# A nanobody against GroES, mutant by mutant

The target was the bacterial co-chaperonin GroES: MPRTKSETAKQVEVRPLGDRVLIRPLEETESMRGGLYIPDTAKEKPQQGEVLAVGPGRIEDGKRILMEVEVGQRVLYGKYTGSELTLNDEQLLFVRESEILAVVS

The starting nanobody was: QVQLVESGGGLVQAGDSLRLSCAASGRLSGVYEMGWFRQAPGKERERVASINLITRDTDYADSVKGRFTISRDNAKRTLYLQMNTLKPEDTAVYYCAAADDGLYRYWGQGTQVTVSS

Predicted starting complex, target first:
């Protein structure tokens, strides 16, 4: 039973709520890694990011809706989606799961 | 729902190095911090090292600072503890654990580390 002081979380908690996903944007290249090519069309170009944290999922009608993405996955998401956050000089992004287009790896 | 499985324990000599691994399976949603804990016979379980999955900030018990390094491979969902310059005092069962809602709720079964002089 983890009831001692040493068994509580030590650090300031920043965590996604609901169906939010925290993403570290990956550095964009002209071509996507792994052979996937996404044409540069006008103003909307998908970006890749690494999933750092996943919210517990929304509750609907008293039931938790399980998240489809997992910590550690690489995902594609729309360039102008989500809410930006700078933490420890690192630019991160909160998105809703529905704003994630694909799991790459 | 997350399951944690430690590996890499064993019997080593003082001064040796050892690397523990912790594989996470299942869902990590809601988890934001992971850590390594240890319990020697007759002693209370103590935190050895922790890492925030979001900020990557680390924290170490004073007794292991400079000797142990916690790290994580986010893509493999694996947590590591590199233990250098091992001492007999480091002998313990080492546990991998994950925090949810401010508490370490998920624990592995533990792996024995024994350091002989």
């Amino acid at each position: 039973m983890p009831r001692t002081k040493s068994e509580t979380a030590k650090q300031v908690e920043v965590r996604p709520l609901g169906d939010r996903v925290l993403i570290r944007p990956l550095e964009e290249t002209e071509s996507m890694r792994g052979g996937l090519y996404i044409p540069d069309t006008a103003k909307e170009k998908p970006q890749q990011g690494e999933v750092l944290a996943v919210g517990p999922g929304r509750i609907e009608d008293g039931k938790r809706i399980l998240m489809e993405v997992e910590v550690g996955q690489r995902v594609l998401y729309g360039k102008y989606t989500g809410s930006e956050l700078t933490l420890n000089d690192e630019q991160l992004l909160f998105v809703r799961e529905s704003e994630i287009l694909a799991v790459v790896s | 729902q997350v399951q944690l499985v430690e590996s890499g324990g064993g019997l080593v000599q003082a001064g040796d190095s050892l690397r523990l691994s912790c594989a996470a399976s299942g869902r990590l949603s809601g988890v934001y911090e992971m850590g390594w804990f240890r319990q020697a016979p007759g002693k209370e379980r103590e935190r050895v090292a922790s890492i925030n999955l979001i900020t990557r900030d680390t924290d170490y018990a004073d007794s292991v600072k400079g000797r142990f390094t916690i790290s994580r491979d986010n893509a493999k969902r694996t947590l590591y503890l590199q233990m250098n310059t091992l001492k007999p005092e480091d002998t313990a069962v080492y546990y991998c654990a994950a925090a949810d809602d401010g508490l370490y709720r998920y624990w592995g079964q533990g792996t024995q580390v024994t350091v002989s002089s």

The site took in the target's N-terminal loop around Glu7 to Arg15, strands carrying Leu22, Arg24 and Glu50 to Val54, and the neighborhoods of Glu70 and Asn88. All three CDRs and several framework residues reached it. Numbering runs sequentially along each chain, with no antibody scheme. Nothing was assayed, so every structure and every effect on binding here is a model's prediction.

## CDR2 and the flanking loops

Against GroES, the D57T/D101W mutant was predicted to perform worse than the starting design. In CDR2, Asp57 had hydrogen-bonded to the target's Asn88 and, through backbone, to Gln11, while Asp101 in CDR3 only grazed the target's Arg15. The mutant could not be placed reliably, so neither mutation could be singled out.

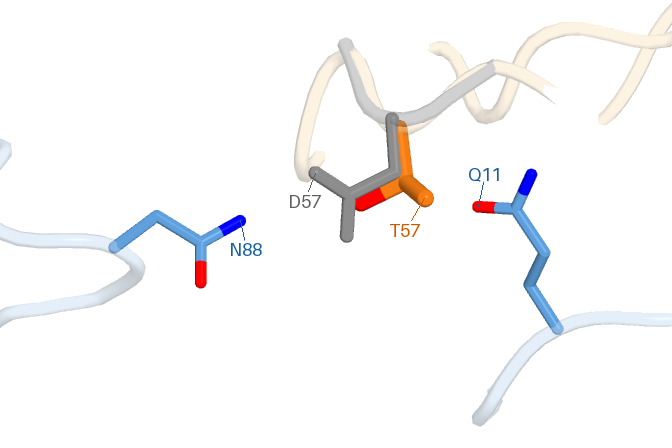
D57T laid onto the earlier pose near target Gln11 and Asn88, with the old side chain gray, the new one orange and target residues blue. These views use one predicted model apiece and draw its polar contacts as dashes; only those that persist from model to model count as bonds in the text.

N52L with D101Q was expected to come out about level with the starting design, which remained the working design. Asn52 had only brushed the target's Gln11 and Val12, and Asp101 was similarly peripheral. There may have been little to lose, though the mutant's pose was uncertain.

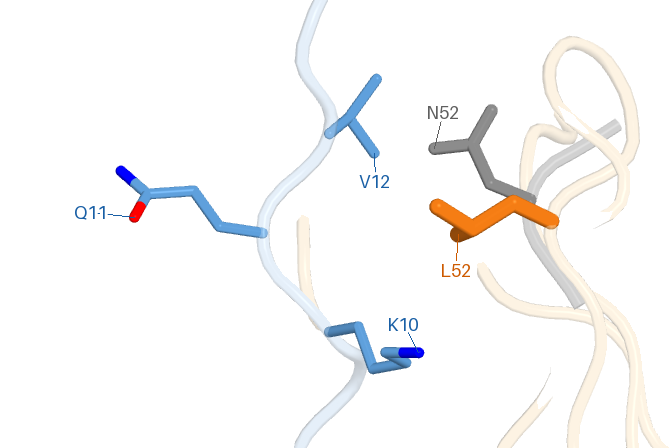
N52L beside target Lys10, Gln11 and Val12.

For R27P with N52G, the prediction was improved binding. Arg27 in CDR1 had lain against the target's Leu66, bonded to the Met67 backbone and formed a salt bridge with Glu70; proline kept only a glancing touch on Glu70. Gly52 stayed near the target's Gln11, against which Tyr32 now packed, while Asp57 lost its backbone bond there. These contacts hardly explained a gain, though proline may have stiffened CDR1 or glycine eased CDR2. Both mutations entered the working design.

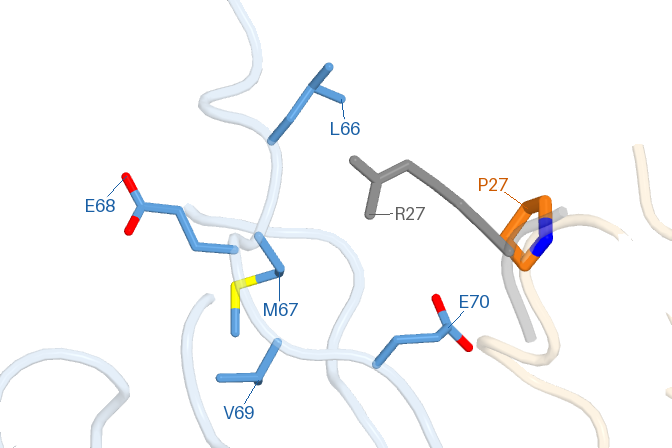
R27P beside the target stretch from Leu66 to Glu70.

The binder with D57N and A99G was predicted to underperform the working design badly. Asp57 had still bonded to the target's Asn88, and Ala99 in CDR3 had just reached its Ala9. Both changes were chemically modest, and without a dependable pose the size of the loss went unexplained.

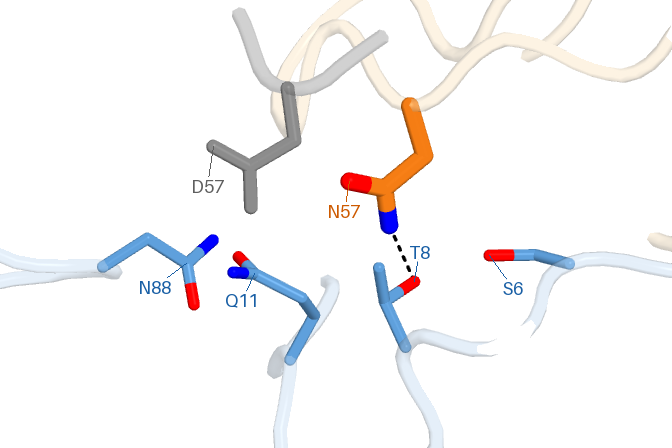
D57N with target Ser6, Thr8, Gln11 and Asn88.

The D57S/A99M form also performed far worse than the working design in the model. It altered the same two positions and gave no trustworthy complex. With both a smaller and a larger residue faring badly at 99, alanine may have suited that spot, but position 57 had changed each time too.

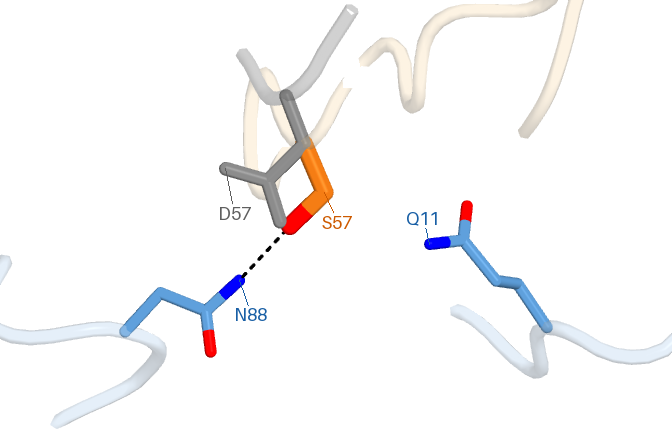
D57S near target Gln11 and Asn88.

## Along the target's N-terminal loop and neighboring strands

If tested, T55Y with Y104S would be expected to fall far behind the working design. Thr55 had hydrogen-bonded to the target's Gln11 and rested on Leu87. Tyr104 had paired its backbone with the target's Glu7 and packed over Glu7 and Thr8. No clear pose emerged; a ring may have been too large at 55, and serine would offer much less packing surface at 104.

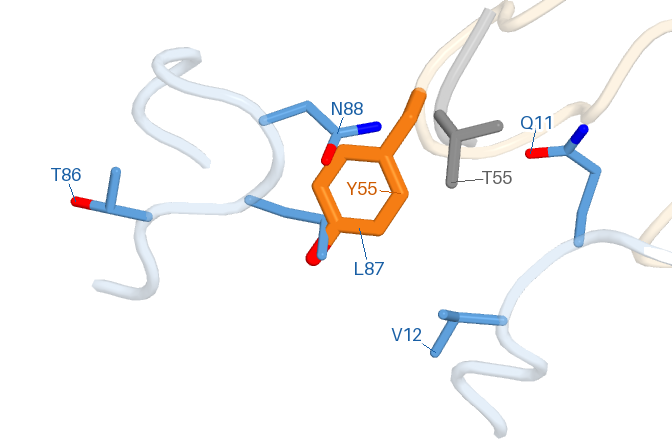
T55Y laid onto the earlier pose among target Gln11, Leu87 and Asn88.

The computed verdict on L28I with Y32W was much poorer binding. Leu28 had sat on the target's Val71 and made a backbone bond to Glu70, while Tyr32 lay across its Ala9 and Gln11 to Glu13. The model could not settle this complex. Branching near the backbone at 28 or extra bulk at 32 could each have disturbed the fit.

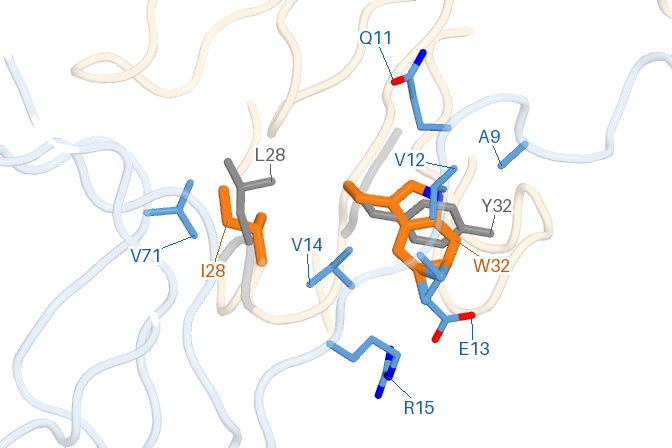
Y32W and L28I with target Ala9, Gln11 to Arg15, and Val71.

The binder with G30D and R56N was predicted to fall well short of the working design. Gly30 had lain close to the target's Glu13, Arg15 and Val54, and Arg56 had packed against its Arg24 despite their like charges. Removing that repulsion might have helped, but aspartate at 30 added a side chain and a charge near the target's Glu13. The pose was too uncertain to check either effect.

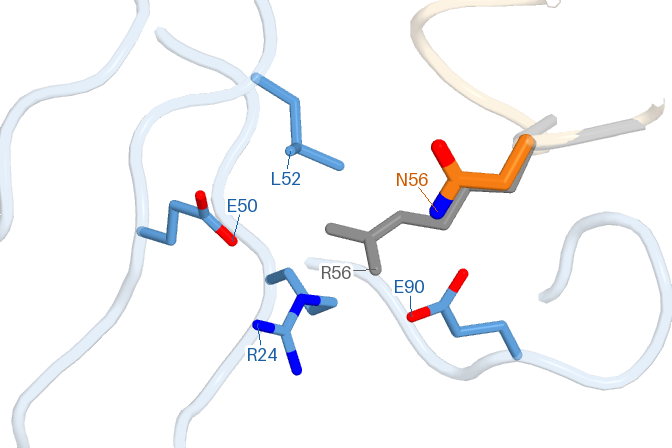
R56N laid onto the earlier pose near target Arg24, Glu50, Leu52 and Glu90.

Against the target, the D59K/D101N form was modelled as far worse than the working design. Asp59 had formed a salt bridge with the target's Lys10, and Asp101 had sat near the like-charged Glu13. No reliable placement was found, but setting lysine against lysine plausibly outweighed any relief at 101.

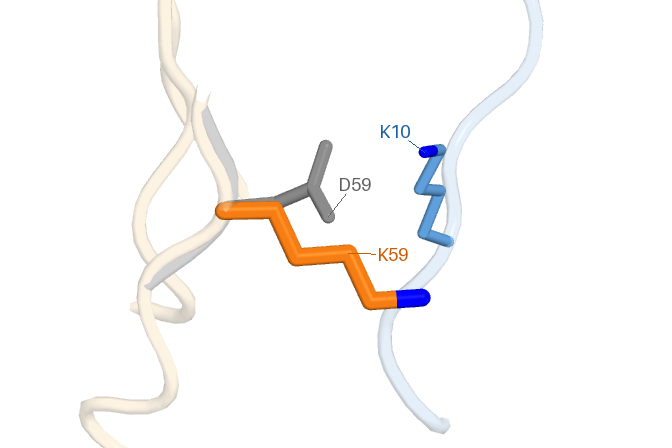
D59K laid onto the earlier pose next to target Lys10.

Y32V with I54V was expected to come out ahead of the working design. Val32 gave up the tyrosine's reach toward the target's Ala9 and packed on Glu13 and Arg15. The binder's Val54 kept the isoleucine's contact with target Leu22, lost Val14 and gained a backbone hydrogen bond to Glu13. Leu53 and Thr55 also made backbone bonds to that glutamate, and Ser50 bonded to the target's Gln11, although Asp57 let go of Asn88. The smaller side chains apparently let CDR2 settle against the target's loop, and the pair was carried forward.

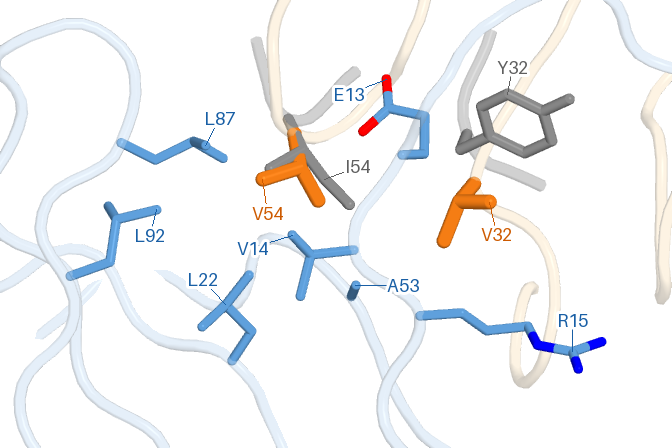
I54V and Y32V among target Glu13, Val14, Arg15, Leu22 and Leu87.

## Around the target's Gln11 and Glu13

For V32H with G102T, the model forecast much poorer binding. Val32 had packed on the target's Glu13 and Arg15, and Gly102 had bonded backbone to backbone with its Ala9. The mutant had no convincing pose. Histidine put a ring back at 32, and threonine may have crowded the close approach that glycine allowed.

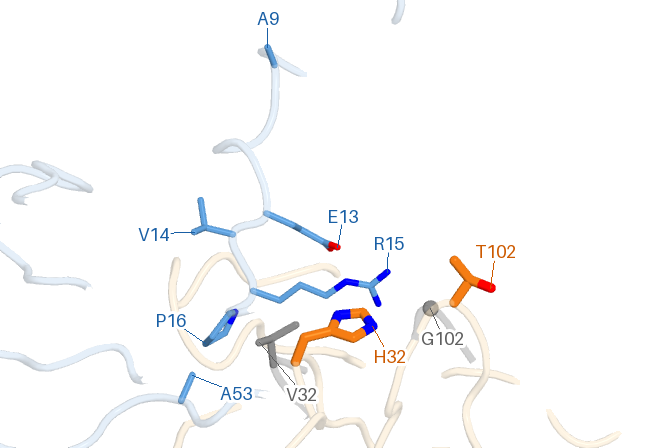
V32H and G102T with target Ala9, Glu13, Arg15 and Pro16.

The binder with G52N and T55D was predicted to underperform the working design by a wide margin. Gly52 had only skimmed the target's Gln11 and Glu13, but Thr55 had packed on and hydrogen-bonded to Glu13, with backbone bonds to it and Asn88. Though the complex was unresolved, a carboxylate beside that glutamate was the likelier problem.

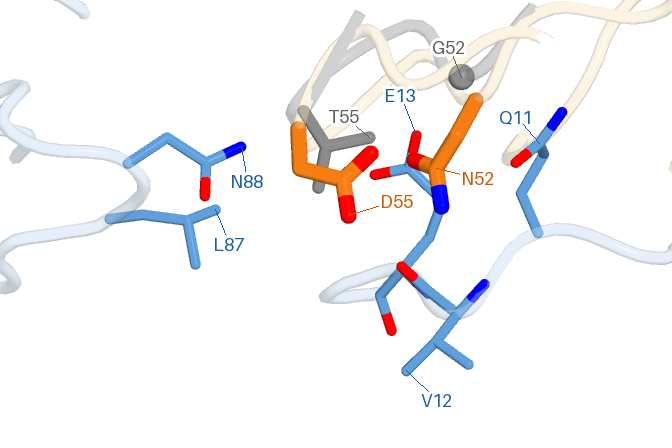
T55D and G52N laid onto the earlier pose near target Gln11, Glu13 and Asn88.

The V54I/T55D form likewise performed far worse than the working design in the calculation, again without a credible pose. It enlarged the valine resting on the target's Leu22 and repeated the aspartate near Glu13. That strengthened the suspicion of charge repulsion, although T55D was never tried alone.

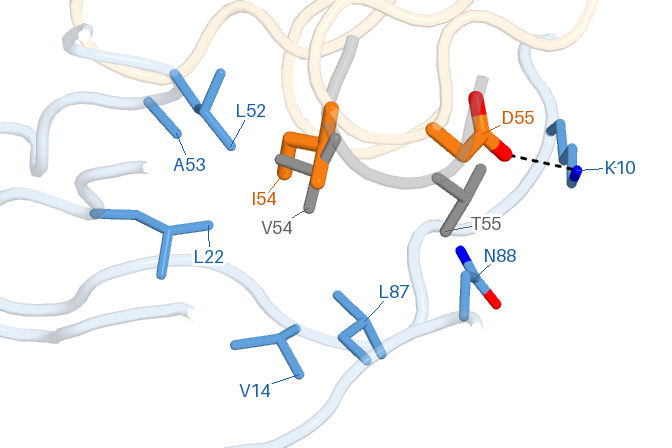
V54I and T55D with target Val14, Leu22, Leu87 and Asn88.

S29A with D57G was expected to finish far behind the working design. Ser29 had packed on the target's Val54, and Asp57 by then made only passing contact with its Gln11 and Asn88. The mutant could not be positioned with confidence, and those modest contacts did not account for the drop.

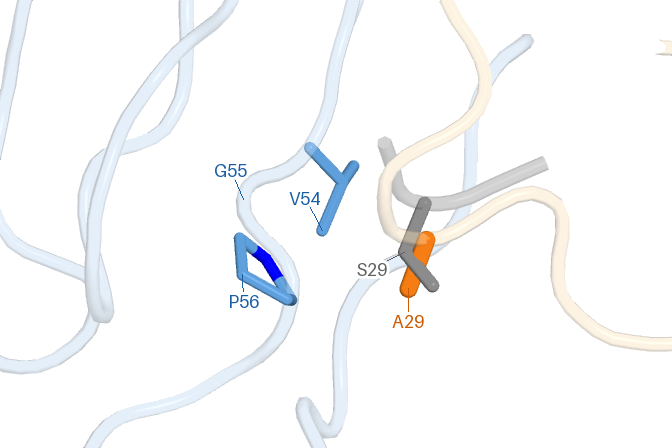
S29A beside target Val54, Gly55 and Pro56.

For E33V with D57S, the prediction was improved binding. Glu33 had packed on the target's Ala9 and Gln11 and bonded to the backbone of Lys10 and Gln11; valine kept just the Gln11 packing. Ser57 made a backbone bond to that glutamine. The binder's Val54 gained packing on target Glu13, and Tyr104 on Ala9, while Arg47 lost its hold on target Thr8 and Lys10, and the Asp59 salt bridge disappeared. Shedding two acidic side chains may have suited the approach to Glu13. D57S had fared badly alongside A99M in an earlier background, so its value seemed to depend on context. Both mutations joined the working design.

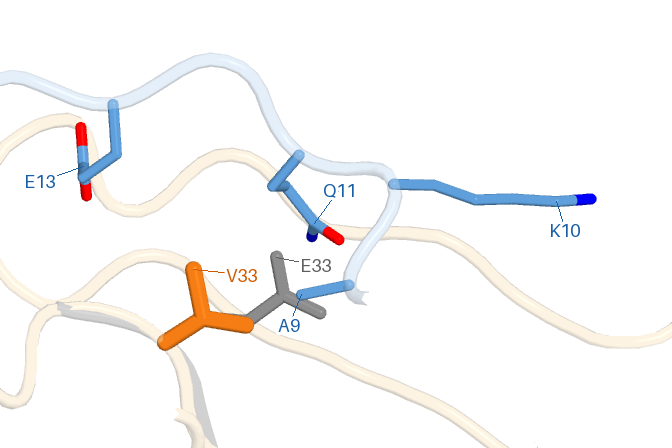
E33V beside target Ala9, Lys10, Gln11 and Glu13.

The binder with V32A and V54I was predicted to trail the working design badly. Ala32 still met the target's Glu13 and Arg15. Ile54 kept the backbone bond to Glu13 and the packing on Leu22, and traded its Glu13 packing for the target's Val14, Ala53 and Leu87. Broader contact thus brought no benefit; alanine may have underfilled its place, or isoleucine may have shifted CDR2.

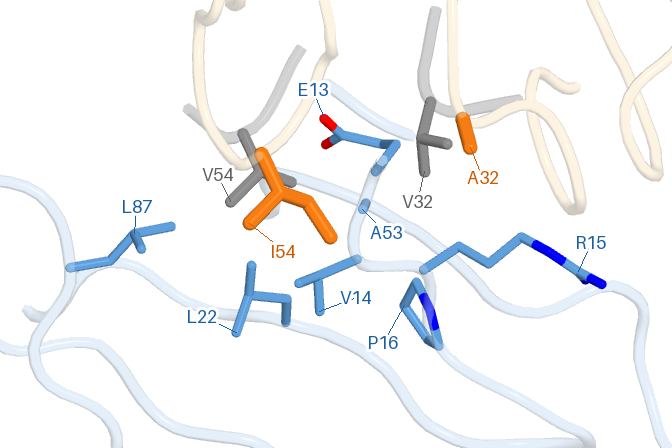
V54I and V32A among target Glu13, Val14, Arg15, Leu22, Ala53 and Leu87.

## What GroES wants from a binder

The best design carried R27P, Y32V, E33V, N52G, I54V and D57S. It was predicted to bind far better than the start, with moderate confidence in the interface.

Its sequence was: QVQLVESGGGLVQAGDSLRLSCAASGPLSGVVVMGWFRQAPGKERERVASIGLVTRSTDYADSVKGRFTISRDNAKRTLYLQMNTLKPEDTAVYYCAAADDGLYRYWGQGTQVTVSS

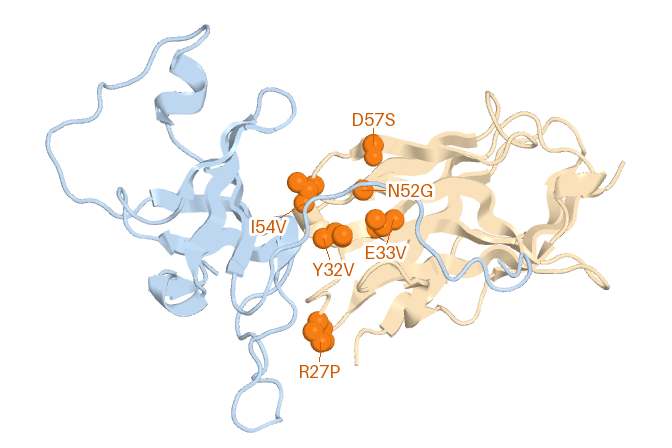
The final complex, with the target pale blue, the binder pale orange and side chains that differ from the start as orange spheres.

The predictions favored a close, backbone-rich fit along the target's N-terminal loop. Binder residues 53 to 55 bonded to target Glu13, Ser50 and Ser57 to Gln11, Gly102 to Ala9 and Tyr104 to Glu7, while Asp101 paired with Arg15. Farther along, the binder's Leu28, Ser29 and Gly30 held the target's Val71 and Val54, and framework residues Asn74 and Arg77 engaged its Glu50 and Glu70.

The favored side chains were mostly compact: valine at 32, 33 and 54, a small neutral hydroxyl at 55 and, in the right context, 57, and glycine at 30, 52 and 102. Proline served at 27, and a broad ring at 104. The predictions argued against rings at 32 or 55, shrinking 32 to alanine while enlarging 54, acidic residues at 30 or 55 near the target's Glu13, and a positive charge at 59 facing its Lys10. Because every mutation came with a partner, these preferences were inferred from pairs.